Designing a Helical Minibinder Against a Type III Secretion Chaperone

The surface covered by this binder is mostly helical and rather smooth. It is lined with small alanines and a few larger nonpolar side chains, and charged residues of both signs are scattered around them. It belongs to a type III secretion system chaperone from Mailhella, and the sequence shown may be only one domain of that protein. Chaperones of this family typically hold secreted bacterial proteins before export.

Target sequence: MRKTMHELTTGYAAATGCICKAEEGSCQAVLSVEGLEIQIGLVESSGMLAFQTGVALVPSRGREEFCLKLLAANNLFSDTMGFTLGVDEAQELVTLQLAWDISRLDAEGFARIVNNLLAVAADWMLRLDQWRPSADGGGDEPAASSEDMPFVNFLQV

The binder is a minibinder of 66 residues, and two of its helices face the target.

Starting binder sequence: MSPLERAEKKREILDRVNALFLRALEAILREEGEMSDEEIEERLRELDEEHEAEMEARMERARAAA

The predicted pose of the binder on its target:
């Protein structure tokens, strides 16, 4: 039997004990898992269930070099596990996201997507926390910490 | 942070993520009611063993690079 977004998110929260903000009938939910907030949204027109989390703030210096690093990671199938790195420009937030056809998603598949997002996000948070611009810029400013990541509404199309 | 220290920190996080996944999967399988307790435990054990093998392989590569 196919499950709704609400059933998948609340079922996952019940199974793991994580905090879940989900209203029945809503196209949006938030899971708080292992210190990350995962924004979940259903694009009803396409039936795609999107998962997104923030992993770093965009640095104030060396932005071209920084963004090229993100693009290279997407291009080379490096350790993104099918997620894409992106930038929410308004919040200056580096994000990871994936969309999946909800009609092909059961509770186990949902849990696997969350698990993979947590693993990939942890990897990129570590990489970006230690990132510095190249020496000619001379800057010592680290990538911003993910601890202050705001909620991102990825249903804005 | 050294490459080995980075690998150790990542291992700690991935172990927690794996534990969370196994807890979620256990609850899902018990609710579905199609597998016995013993079958569920066997599946969880197999997945945990795969995780441990992968973590050990990553740590060995990190030690070799150090």

Every structure and every binding effect described here was computed, and none was measured in a laboratory. Whether any of these proteins truly binds is unknown.

In the starting model, helix 1 of the binder lies along the target's helices. Its Ile13, Leu14, Val17, Leu20, Phe21, Leu25, Ala27 and Ile28 form a nonpolar stripe. They meet target residues that include Ala122, Ala119, Leu118, Asn115, Ala111, Ala107, Thr16 and Ala15. Around the stripe, the binder's Lys10 pairs with the target's Asp123, Arg16 with Glu34, and Arg43, on helix 2, with Glu108. Each mutant below was compared with the parent sequence, meaning the best design up to that point.

The first mutant carried V17T, in the middle of helix 1. In the parent, Val17 rested against the target's Asn115 and Leu118. The mutant was predicted to bind far worse, so the parent sequence was kept. Thr17 still met Leu118 but no longer Asn115, the binder shifted on the surface, and Leu20 lost its contact with the target's Thr16. Threonine is close to valine in size but more polar, which probably suits this nonpolar spot less well.

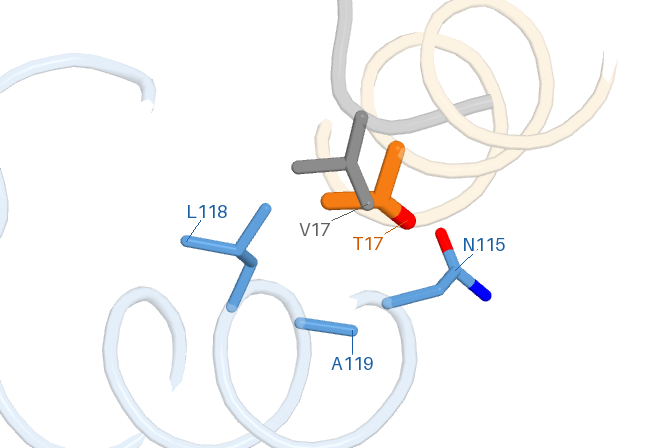
Close-up of V17T with the target's Asn115, Leu118 and Ala119; the old side chain is gray, the new one orange and the target's residues blue. In every panel, a dashed line is a polar contact in that particular model; the text goes by what most predictions agree on, which may be fewer bonds.

The next substitution, F21T, fell one helical turn further along. Phe21 lay across the target's Ala111, Arg112 and Asn115. The predicted effect was strongly negative, and the parent sequence stayed as it was. The model gave no reliable placement for Thr21, so its contacts cannot be read. A likely reason is the loss of a large aromatic side chain that had covered three target residues at once.

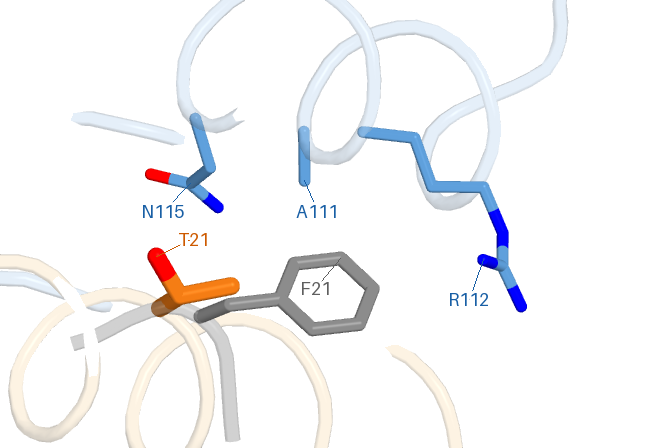
Close-up of F21T with the target's Ala111, Arg112 and Asn115.

Two substitutions on helix 1 were then made together, N18A + L25F. Asn18 had only a marginal contact with the target's Asn115, while Leu25 sat against Glu108. This double mutant ranked far lower in the predictions and was not carried forward. Neither new side chain was placed with confidence, and the pair alone does not show which change did the harm.

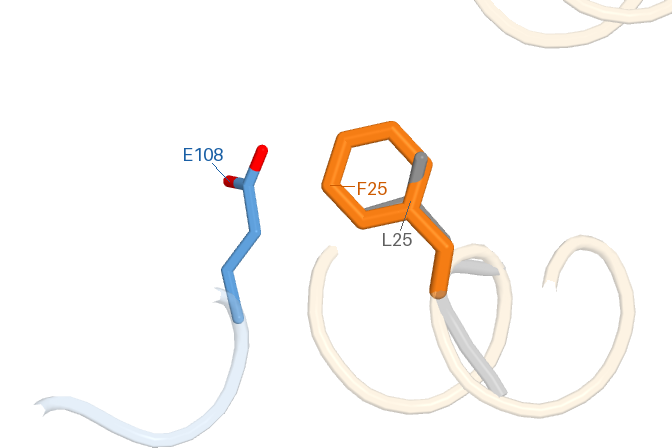
Close-up of L25F from the double mutant, laid onto the parent's pose, with the target's Glu108.

At position 23, also on helix 1, the substitution was R23K. The side chain of Arg23 hydrogen-bonded to the backbone of the target's Thr16. The mutant was predicted to bind better, and Lys23 became part of the parent sequence. Lysine kept the hydrogen bond and also lay against Thr16 itself. That added contact may account for the gain.

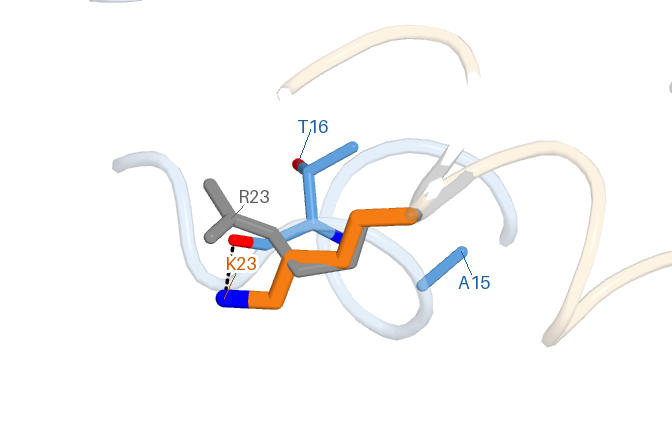
Close-up of R23K with the target's Ala15 and Thr16.

L25F was next made alone in the new parent, where Leu25 again touched the target's Glu108. The mutant was predicted to bind far worse, and the parent sequence was retained. Once more the model could not place Phe25 reliably. The substitution is therefore enough by itself to cause a large predicted loss, perhaps because the bulkier ring is poorly accommodated, whereas the effect of N18A remains unknown.

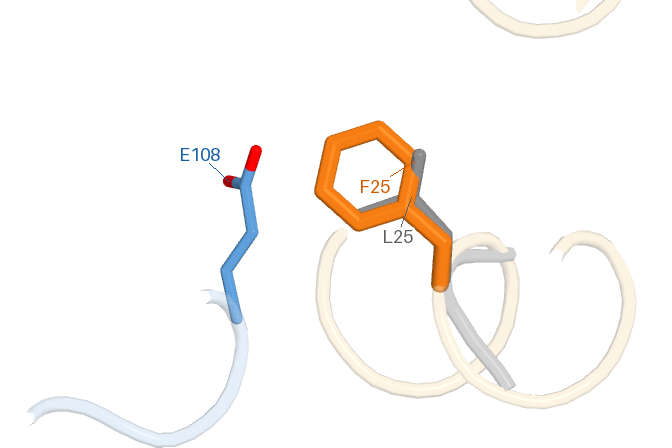
Close-up of L25F made alone, laid onto the parent's pose, with the target's Glu108.

R16A removed a charged side chain from helix 1. Arg16 had paired with the target's Glu34 in the starting model, but in the current parent it held no steady contact. Even so, the mutant ranked far lower by prediction, and Arg16 was kept. Ala16 made no steady contact either, so the listed contacts do not explain the size of the loss.

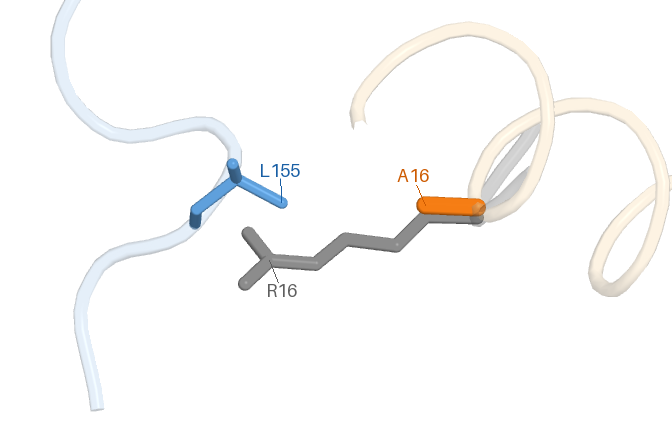
Close-up of R16A with the target's Leu155.

Ala24 of the binder sits on helix 1 against the target's Tyr12, and the substitution there was A24L. The predicted effect was negative and large, so alanine stayed in the parent sequence. Leu24 had no dependable position in the model. Leucine is much larger than alanine, and there may be too little room for it beside Tyr12.

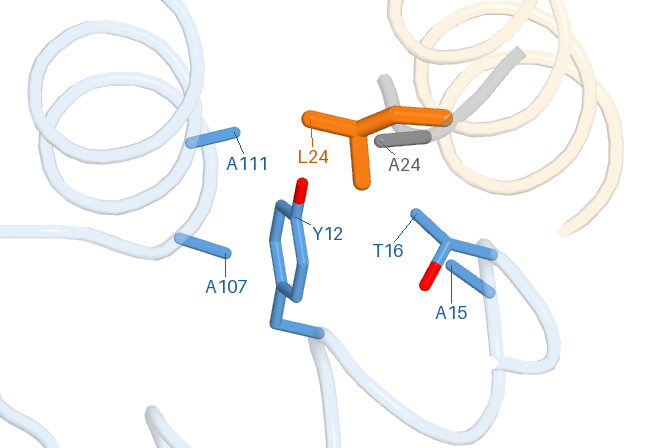
Close-up of A24L with the target's Tyr12, Ala15, Thr16, Ala107 and Ala111.

Attention then moved to helix 2, with R43A. Arg43 formed a salt bridge with the target's Glu108, although it also lay near Arg112, which carries the same charge. The mutant was predicted to bind worse, a plain loss but not among the largest, and it was set aside. Ala43 had no steady contact with the target. The missing salt bridge is the simplest explanation.

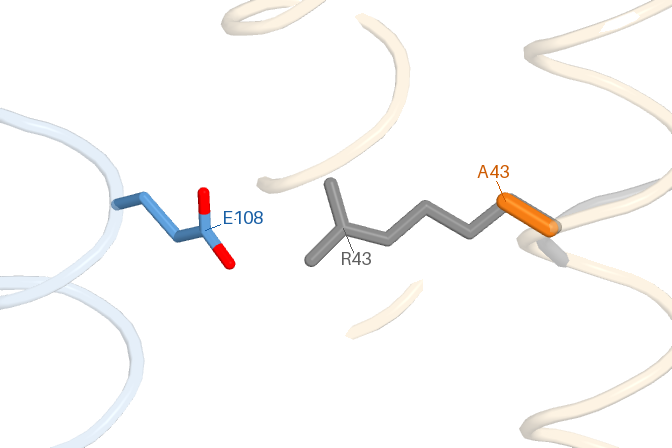
Close-up of R43A with the target's Glu108.

Back on helix 1, K10S replaced a long, charged side chain with a short, polar one. Lys10 lay along the target's Asp123 and Leu126 and formed a salt bridge with Asp123. The mutant was predicted to bind about as well as its parent, which was left unchanged. Ser10 kept only a marginal contact with Leu126. The salt bridge of Lys10 therefore seems to have added little to predicted binding.

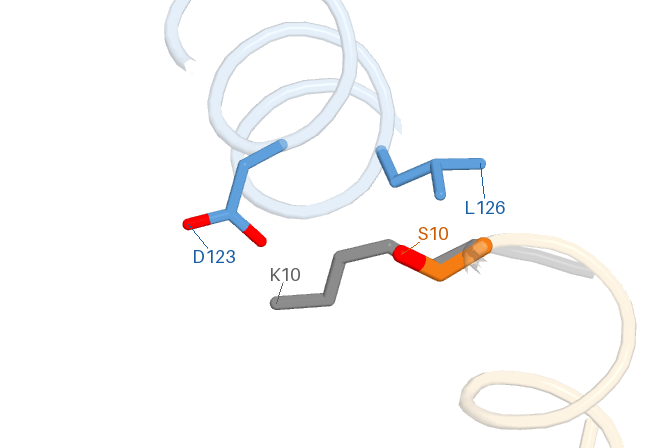
Close-up of K10S with the target's Asp123 and Leu126.

The next mutant combined E12Q + L20A, both on helix 1. Glu12 had no steady contact with the target, whereas Leu20 rested on Thr16. Together they were predicted to weaken binding greatly, and neither was carried forward. The model placed neither new side chain with confidence. Shortening Leu20 removes nonpolar surface from the interface and may be the cause, but the two changes were never separated.

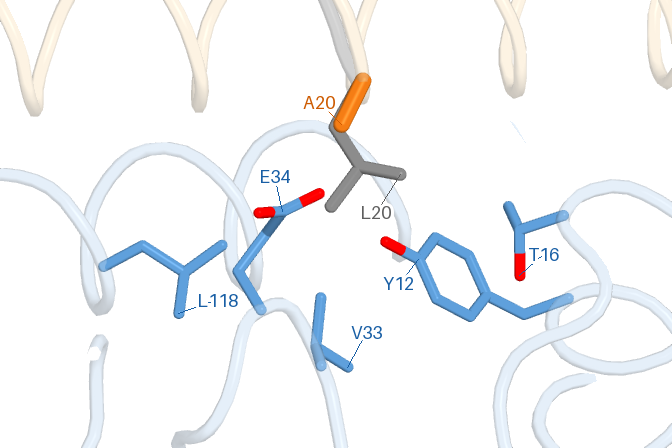
Close-up of L20A with the target's Tyr12, Thr16, Val33, Glu34 and Leu118.

Position 17 returned in V17L + A24Q. In this parent, Val17 met the target's Asn115, Leu118 and Phe154, and Ala24 met Tyr12. The pair ranked lower than the parent in the predictions, and it was not kept. The binder now sat differently on the target, with Leu17 against Glu37, Gln39, Thr53 and Leu93, and Gln24 only just reaching Gln52. Both new side chains are larger than the old ones, which may have disfavored the original pose, though the blame cannot be divided.

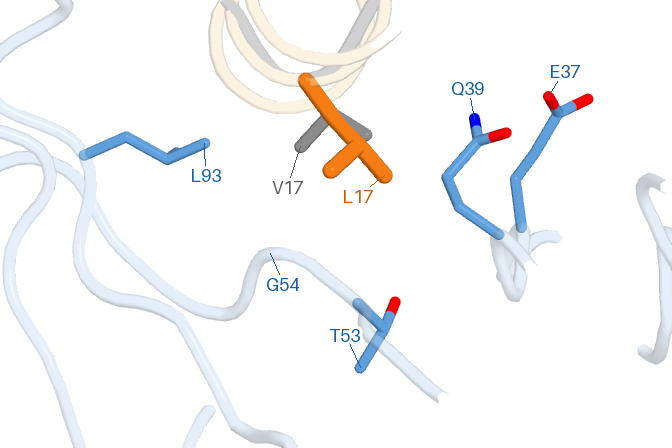
Close-up of V17L, with the old binder laid onto the new pose, and the target's Glu37, Gln39, Thr53, Gly54 and Leu93.

V17I + K23R tried a different nonpolar residue at position 17 and restored the original arginine at position 23. Val17 had the same three neighbors as before, and Lys23 held its hydrogen bond to the backbone of the target's Thr16 and its contact with that residue. No clear change in binding was predicted, so the parent sequence stood. Ile17 kept Leu118, while Arg23 made only marginal contact with Ala15 and Thr16. Isoleucine, nonpolar like valine, appears tolerable here, but the pairing could hide two opposing effects.

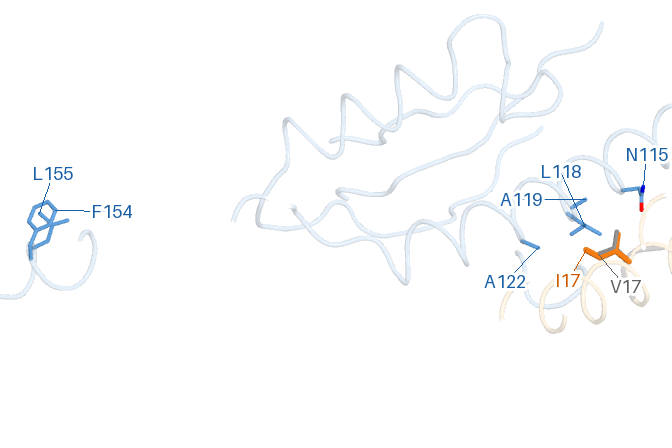
Close-up of V17I with the target's Asn115, Leu118, Ala119, Ala122, Phe154 and Leu155.

L25E put a negative charge where Leu25 had rested on the target's Glu108. The mutant was predicted to bind far worse, and leucine was retained. Glu25 still touched Glu108, but the two side chains carry like charges, and their repulsion probably contributed to the loss. Elsewhere, the binder's Lys10 came close to the target's Arg127, another pairing of like charges.

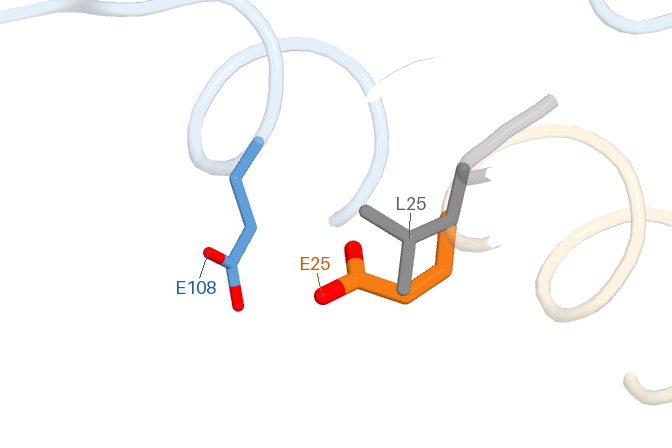
Close-up of L25E with the target's Glu108.

Two substitutions on helix 2 followed, L47E + R58F. Neither Leu47 nor Arg58 had a steady contact with the target. The double mutant was predicted to bind better, and both changes entered the parent sequence. Glu47 formed a salt bridge with the target's Arg112, while Phe58 still had no steady contact. The new pairing of opposite charges is the likelier source of the gain, but no mutant tested either change alone.

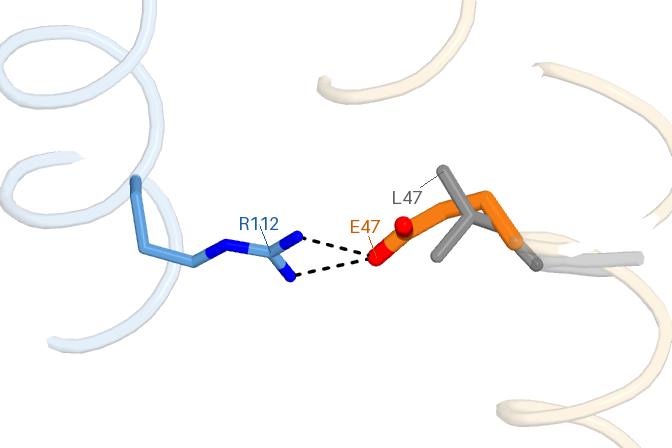
Close-up of L47E with the target's Arg112.

K10L revisited position 10 on helix 1. In this parent, Lys10 lay against the target's Asp123 and formed a salt bridge with it. The mutant ranked higher by prediction, and Leu10 was carried forward. It covered Ala122, Asp123 and Leu126. Nearby, the backbone of the binder's Met1 gained a hydrogen bond to Gln130, and Arg6 came to rest on Leu126. Leucine probably suits the nonpolar Ala122 and Leu126 better than a charged side chain does.

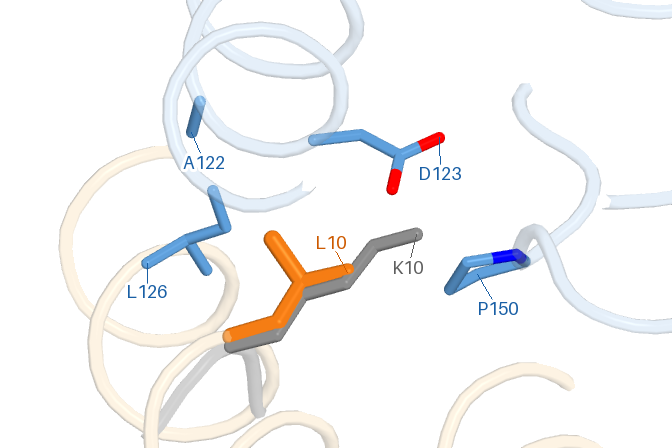
Close-up of K10L, with the old binder laid onto the new pose, and the target's Ala122, Asp123, Leu126 and Pro150.

R6E reversed the charge near the start of helix 1. Arg6 touched the target's Leu126 and Gln130 and hydrogen-bonded to Gln130. The mutant was predicted to bind about equally well, so Arg6 remained. Glu6 kept only Leu126, and the Met1 hydrogen bond disappeared. In exchange, the binder's Glu12 and Ile13 reached Val157, and Arg16 lay against Glu34. These gains may have offset the losses.

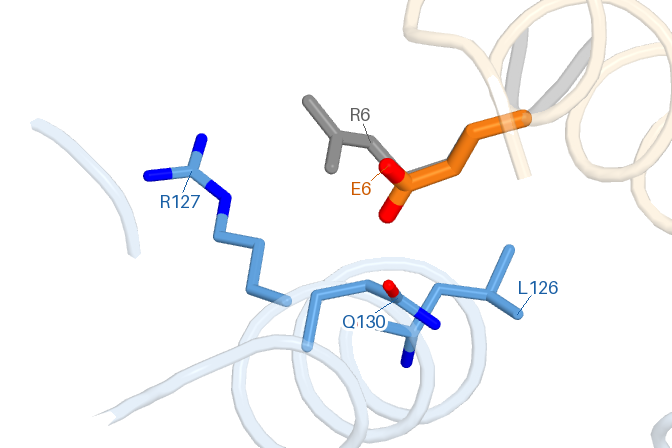
Close-up of R6E with the target's Leu126, Arg127 and Gln130.

K23V + E50R changed one residue on each helix. Lys23 hydrogen-bonded to the backbone of the target's Thr16 and rested on that residue, whereas Glu50 had no steady contact. Predicted binding was nearly unchanged, and neither substitution was adopted. Val23 barely reached Ala15 and Thr16, and Arg50 approached Arg112, which has the same charge. Meanwhile, the binder's Arg16 met Glu34 and hydrogen-bonded to the backbone of Phe154, and Val17 also touched Phe154. Those new contacts may have compensated, but the separate effects are unknown.

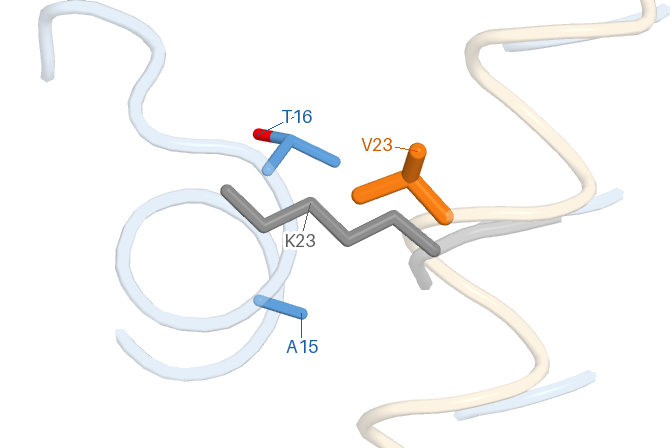
Close-up of K23V with the target's Ala15 and Thr16.

The last mutant was L25F + I28L, on helix 1. Leu25 rested on the target's Glu108 and Ile28 on Ala107. The pair was predicted to bind worse, and the parent sequence was kept. Phe25 and Leu28 touched the same target residues as their predecessors, and the only listed loss was the Met1 hydrogen bond to Gln130. The contacts therefore offer little explanation for the lower rank.

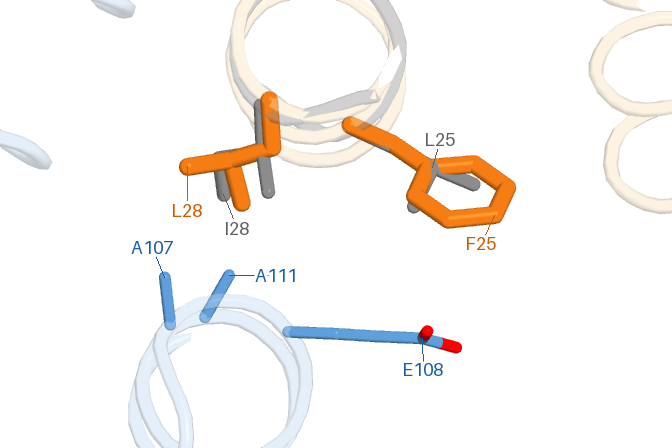
Close-up of L25F and I28L with the target's Ala107, Glu108 and Ala111.

The best design overall was thus the parent that had gained K10L. It differs from the start by K10L + R23K + L47E + R58F and is predicted to bind far better than the starting design.

Best binder sequence: MSPLERAEKLREILDRVNALFLKALEAILREEGEMSDEEIEERLREEDEEHEAEMEAFMERARAAA

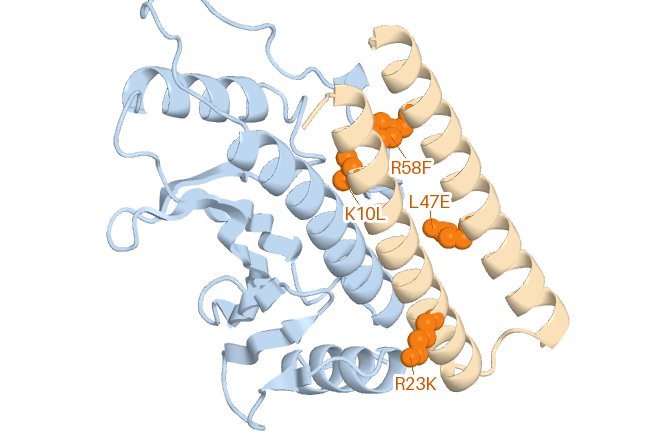
The whole complex of the best design, with the target pale blue, the binder pale orange and the side chains that differ from the start shown as orange spheres.

Taken together, the predictions favor a binder whose first helix presents a closely fitted nonpolar stripe to this target. Position 17, facing Asn115 and Leu118, favors a branched nonpolar side chain. Valine served well and isoleucine seemed tolerable, while threonine was costly. Position 21 favors the broad aromatic ring of phenylalanine over Ala111, Arg112 and Asn115, and a small polar residue should be avoided there. Leu20, above Thr16, is probably worth keeping, although its replacement was tested only alongside another change.

Size matters as much as polarity. Position 24, beside Tyr12, favors small alanine. Position 25, beside Glu108, favors leucine: phenylalanine ranked lower in every combination tried, and glutamate brought like charges together. At position 10, leucine over Ala122 and Leu126 was preferred to lysine, and serine did about as well as lysine.

Charge appears most useful at the edges. Arg43 suits Glu108, and Glu47 probably suits Arg112, though its benefit was never separated from that of R58F. Arg16 should be kept, even though its contacts do not fully explain its importance. Position 23 favored lysine over arginine when changed alone, but arginine and valine, each combined with another substitution, left the prediction about level, so that preference is modest. Position 6 accepted either charge.